Substitutions in a minibinder directed at a bacterial glyoxalase

The starting design is a helical minibinder of 90 residues, set against the strands and neighbouring loops of a glyoxalase from Pseudomonadota. All structures and binding outcomes here are computed predictions, with no affinity measurements behind them.

Target sequence: MSQIQPVPEGYTGAIPYLTIKNAADAIEFYQKAFGAELVLRMDMPSGAVMHAEMRVGSALFMLSEQSDDWGTKSPQMLNGTPVSIMIYVPDVDALVEQAVTAGATLSMPVADQFYGDRMGCLQDPFGHNWMFSTHVEDVSEQEMSRRAEELFGQ

Starting design: SSEAEKLIEILERALAEAGDDTRAQINILFKLAQVYYRMFKEIEDKEVRKEIAEKIFELIGELLERMRARERPYAKVWYDVIMEEYDKLN

Computed backbone of the complex, before any changes:
């Protein structure tokens, strides 16, 4: 007889839950732009997305249609969002190119950062913010200090 | 419509072929429910509407068998909508 798993397998860590205006369109966008896998989708009879779960690589995130009844608001309703979602991917250059082609807006061009990540930032057409990184160099603490001093002029 | 009937056939085959993938089964069952509900809204014949509603109730039952406890309220949303419509037919 198996035990109840208080933390279900695959649902570890913080899981972003996105509120989206036109969430059905967003699911299609994330599949095309990020190569996201649709894990679960449960719609209202009206067709509005009640709850969906998607994965980019191993990164799980959830989403639903904005709802007055449930008091959930999209970035479009709020005129922004304070959150950016960060995902490590094998090839940030390819992913960002694909995402921009699919309709994302590049907010920070892909570039190597002093701490050994290659990173780019996007805003999706639904107003959510994404950071994608590929770790390209293991930088020692000593080298990182040298780079930071050179870059910021301490 | 014949487009709806074709889509149902495709989805039923996909459901049969899903094996033990409960997540895929839930996704397909919700898609099936959506197609039947669209048909329900388009059809005027009360006997046909009743049959479609009963099919949707069967799909809700299959969803409940596969859902985690925290997911089951989403099936209740469907049940409440369909039950209200079904009561008008009787």

On binder helix 2, R23, I26 and F30 cover target L40 and M42, while N27 and Q34 hydrogen-bond to the target backbone and Y37 rests on target P45. On helix 4, E71, Y74, V77, W78 and V81 line a largely nonpolar surface formed by target M42, M44, P45, M50 and H51. Binder R68 reaches from a loop to target Y11. Each design is made from, and compared with, the best so far, called the working design.

Design 1. Changing R to W at position 23 and Y to L at position 37 is predicted to weaken binding greatly. In the working design, binder R23 lies against target L40 and Y37 against target P45. The variant cannot be placed reliably on the target, so its contacts are unknown. A rigid indole may fit poorly where arginine can bend, or leucine may cover the proline less well. Neither substitution is kept.

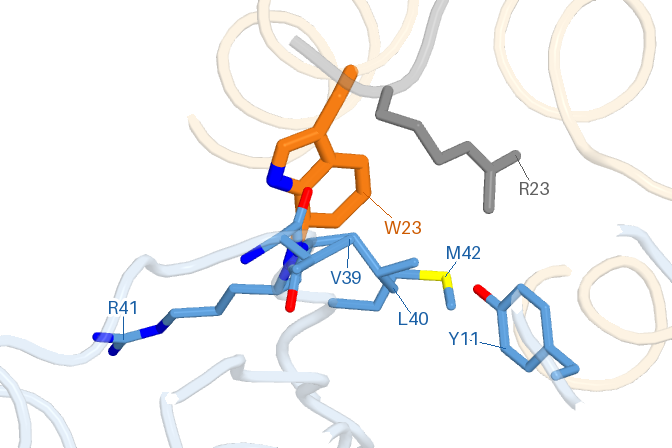
R to W at binder position 23 near target Y11, V39, L40, R41 and M42, with the old side chain gray, the new one orange and target residues blue. Only one of the repeated predictions is pictured each time, with dashes for its possible hydrogen bonds; the text counts only contacts that most of the models share.

Design 2. The variant with N to W at position 27 and Y to L at position 74 is a much weaker binder in the prediction. Binder N27 normally hydrogen-bonds to the backbone of target V39 and R41, and Y74 nestles among target M42, M50 and H51. No dependable binding arrangement emerges. Crowding at the backbone and loss of the aromatic ring are both plausible causes, and the pair is discarded.

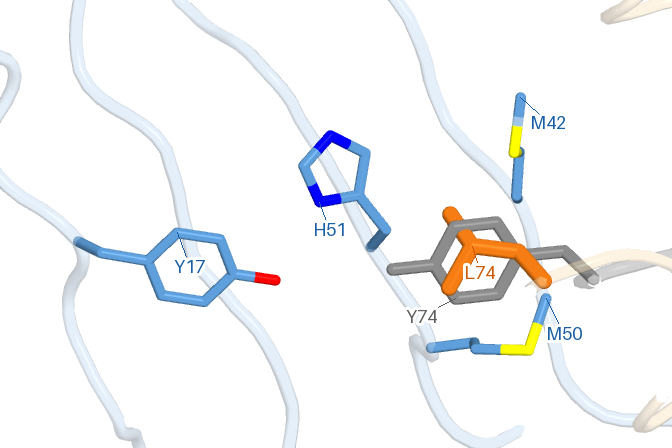
Y to L at binder position 74, with target Y17, M42, M50 and H51.

Design 3. With F to Y at position 30 and M to Q at position 67, the modelled binder appears to bind far less tightly. Binder F30 sits on target M42, which M67 only grazes. Both substitutions bring polar groups toward this nonpolar side chain, which may be costly, but the variant's placement is too uncertain to tell. The starting design stands.

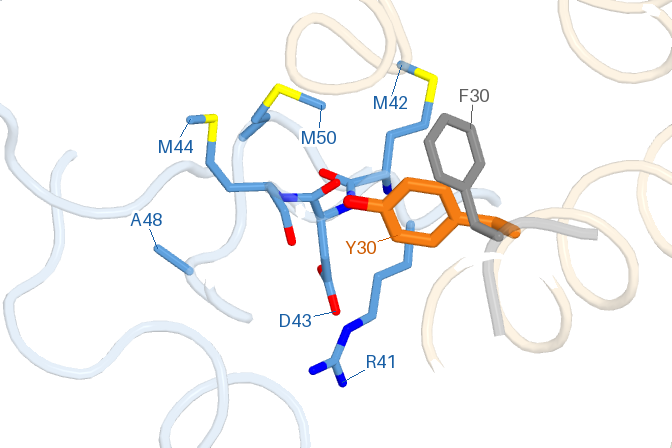
F to Y at binder position 30, overlaid on the earlier design's pose, with target R41, M42, D43, M44 and M50.

Design 4. The binder is changed by F to I at position 30 and Y to N at position 74. What follows for predicted binding is impairment. Binder I30 still meets target M42, and N74 retains target M42 and M50 but no longer reaches H51. The smaller side chains probably cover the methionines less fully than the rings do. Both substitutions are dropped.

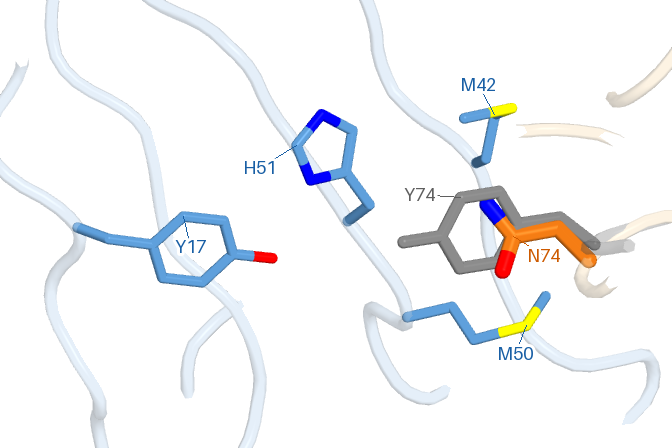
Y to N at binder position 74, beside target Y17, M42, M50 and H51.

Design 5. One would expect the variant with N to I at position 27 and E to M at position 71 to bind much more weakly. Binder E71 touches target M42 and lies near the like-charged target E53, so methionine looks chemically reasonable there. Isoleucine, however, cannot make the side-chain hydrogen bonds of N27. The model finds no trustworthy placement, leaving the cause open, and the working design is unchanged.

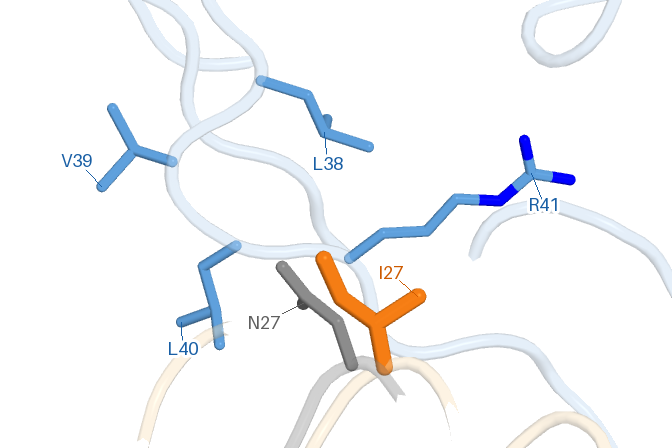
N to I at binder position 27, with target L38, V39, L40 and R41.

Design 6. Substituting N to T at position 27 and Q to G at position 34 is a large predicted gain for binding. Binder T27 keeps the hydrogen bond to the backbone of target R41 and now leans on that residue, giving up V39 and L40. G34 loses the glutamine's contacts with target M44 and P45, while binder F30 gains target M50. Shorter side chains may let helix 2 settle more snugly, though the credit cannot be divided. This becomes the working design.

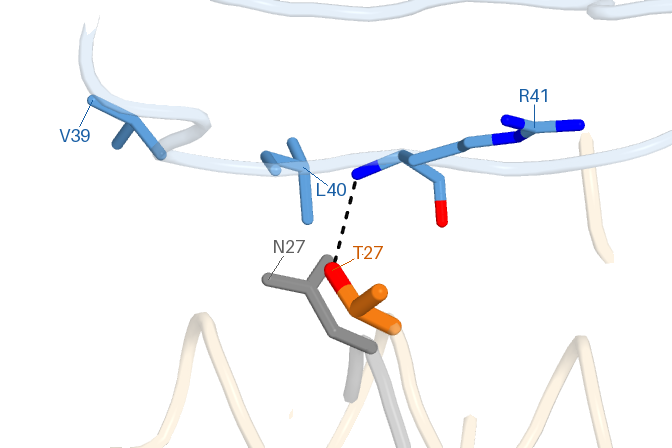
N to T at binder position 27, with target V39, L40 and R41.

Design 7. Changing E to L at position 5 and R to P at position 68 is predicted to weaken binding. Binder position 5 is away from the interface with either residue. Binder R68 both hydrogen-bonds to and lies against target Y11, whereas P68 makes no lasting contact. That loss, perhaps with a stiffened loop, is the likelier explanation. The pair is not carried forward.

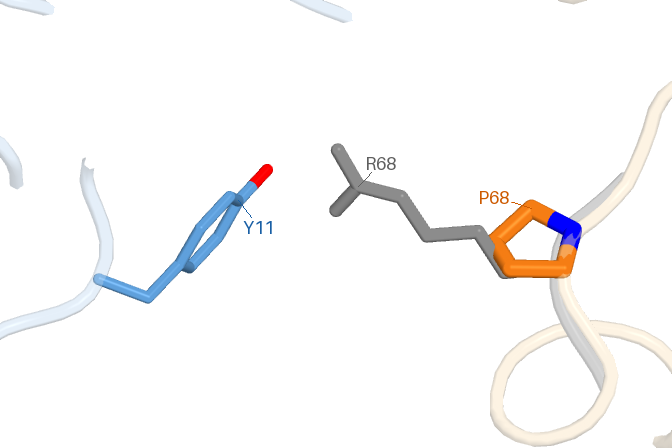
R to P at binder position 68, with target Y11.

Design 8. The variant with E to A at position 9 and R to K at position 49 is predicted to be a roughly equivalent binder. These binder positions, on helices 1 and 3, have no persistent contact with the target before or after. Alanine suits a helix and lysine preserves the charge, so little disturbance is a reasonable result. The working design stays as it is.

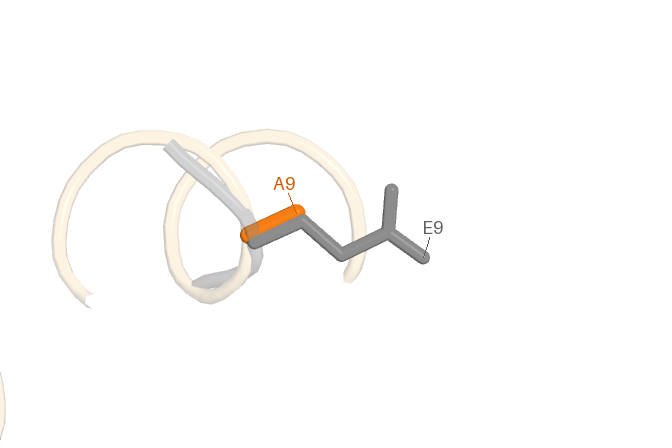
E to A at binder position 9, with no target residue near enough to draw.

Design 9. With T to N at position 27 and F to I at position 30, the binder appears in the model to bind far less tightly. Binder N27 still bonds to the backbone of target R41, but its packing moves from R41 back to L40. I30 keeps target M42 and exchanges M50 for the polar D43. As in design 4, isoleucine seems a poor stand-in for the ring, although reverting position 27 may also contribute. T27 and F30 remain.

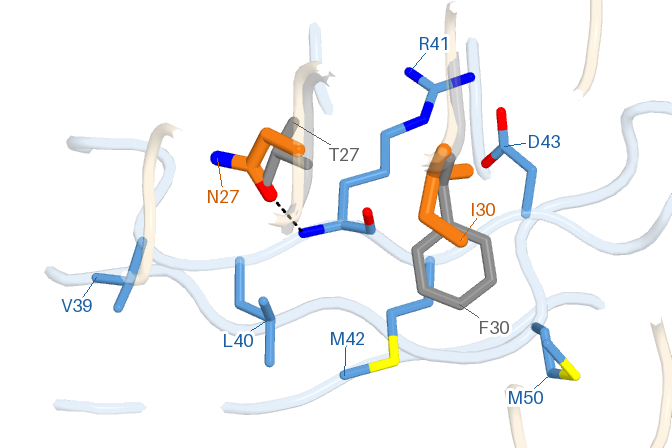
F to I at binder position 30 and T to N at position 27, with target V39, L40, R41, M42, D43 and M50.

Design 10. The binder is changed by T to E at position 27 and W to Y at position 78, and the computed consequence is impaired binding. Binder E27 still touches target R41 but loses the backbone hydrogen bond. Y78 lies against target D43, M44 and P45 without the tryptophan's bond to the D43 backbone. Elsewhere, binder R70 gains target Y11, and binder E71 meets target L40 and moves clear of E53. The lost hydrogen bonds apparently outweigh these changes, and the pair is set aside.

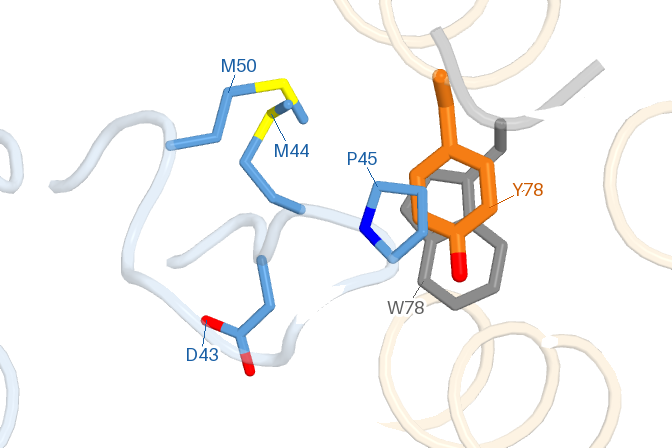
W to Y at binder position 78, with target D43, M44, P45 and M50.

Design 11. One would expect the variant with E to V at position 71 and Y to E at position 74 to bind far more weakly. Binder V71 touches target M42 and H51 and removes the like-charge pairing with target E53. But where Y74 contacts target M42, M50, H51 and W70, E74 has no stable partner, and the binder sits in a different pose. A carboxylate is probably ill suited to this largely nonpolar site. Neither substitution is retained.

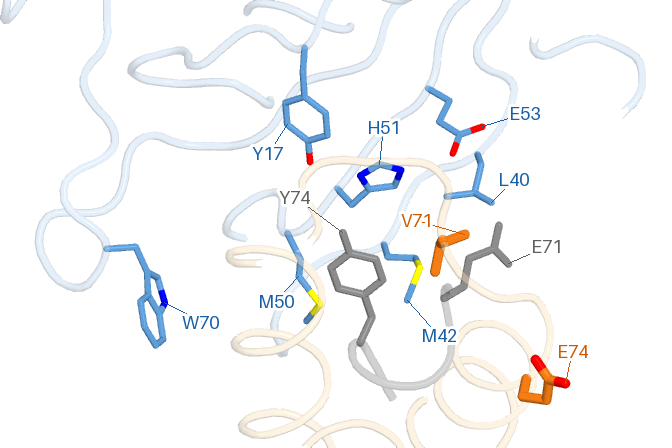
E to V at binder position 71 and Y to E at position 74, with target Y17, L40, M42, M50, H51, E53 and W70.

Design 12. Substituting R to K at position 49 and L to V at position 63 is a predicted gain for binding. Neither helix 3 position holds a contact with the target, yet binder R23 now meets target V39 and binder Y74 hydrogen-bonds to target H51. The effect is presumably indirect, perhaps through repacking of the helices. K49 accompanies no change in design 8, which points toward V63 without isolating it. Both enter the working design.

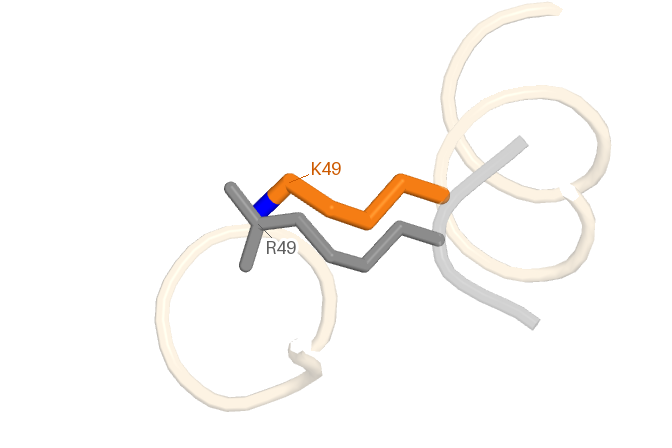
R to K at binder position 49, with no target residue in drawing range.

Design 13. Changing E to D at position 44 and A to L at position 53 is predicted to leave binding about the same. Both binder positions, in a loop and on helix 3, stay off the interface. Binder R23 loses target V39 and F30 loses target M50, so those contacts may be individually dispensable. The pair is not adopted.

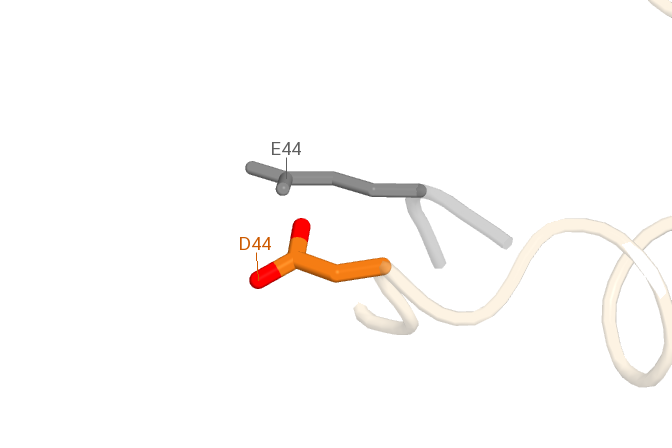
E to D at binder position 44, with no target residue close enough to show.

Design 14. The variant with R to P at position 68 and M to R at position 83 is predicted to be a much weaker binder. Binder P68 again abandons target Y11, and position 83 contacts the target in neither form. The pose shifts: binder E71 gains target L40, but binder R23 loses its hydrogen bond to target Y11, its contact with V39 and its salt bridge with E53. Releasing Y11 from both arginines may explain the larger drop than in design 7, though R83 could also disturb the fold. Both substitutions are discarded.

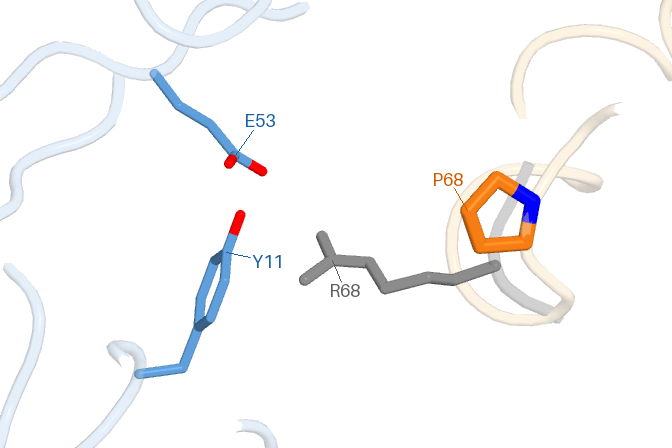
R to P at binder position 68, with target Y11 and E53.

Design 15. With I to T at position 43 and E to D at position 44, the modelled binder appears to bind about as tightly. These binder loop residues make no sustained target contact in either version, which is consistent with their tolerance of change. The working design is retained.

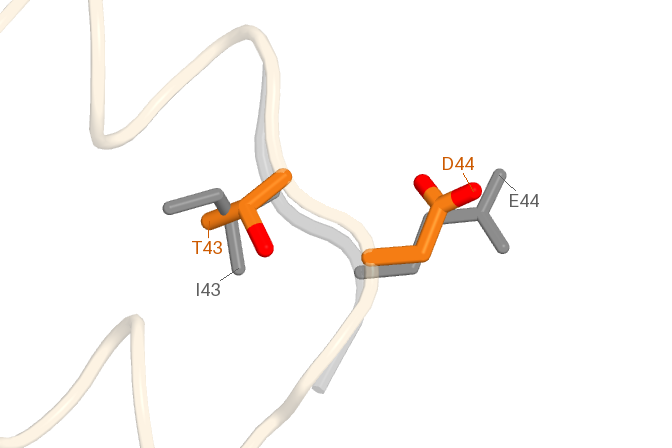
I to T at binder position 43 and E to D at position 44, with no target residue near enough to draw.

The best overall is design 12, which carries T27, G34, K49 and V63. It is predicted to bind far better than the starting design, and its interface is modelled with confidence.

Final design: SSEAEKLIEILERALAEAGDDTRAQITILFKLAGVYYRMFKEIEDKEVKKEIAEKIFELIGEVLERMRARERPYAKVWYDVIMEEYDKLN

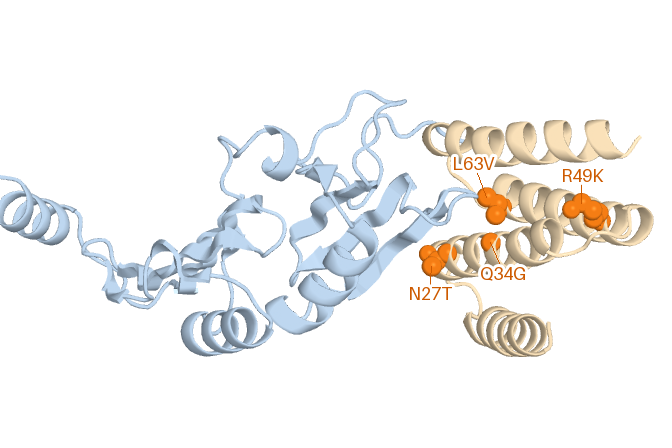
The final complex, with the target pale blue, the binder pale orange and side chains that differ from the start as orange spheres.

The predictions favor a binder that covers the target's methionine-rich surface with large nonpolar side chains. Binder F30 and Y74 lie over target M42 and M50, with Y74 also bonding to H51. Binder I26, Y37, V77, W78 and V81 extend that cover across target L40, M44 and P45. Hydrogen bonds to the target backbone are best supplied by a compact threonine at binder position 27, paired with glycine at 34, and by tryptophan at 78. At the polar margin, the models favor arginines: binder R23 and R68 engage target Y11, and R23 and R70 form salt bridges with target E53.

The predictions disfavor smaller or more polar replacements for the rings at binder positions 30 and 74, bulky, nonpolar or acidic residues at 27, and proline at 68. Binder E71 remains near target E53, but no design that relieves this like-charge pairing improves predicted binding. Because every substitution is made alongside another, these preferences are inferences from pairs.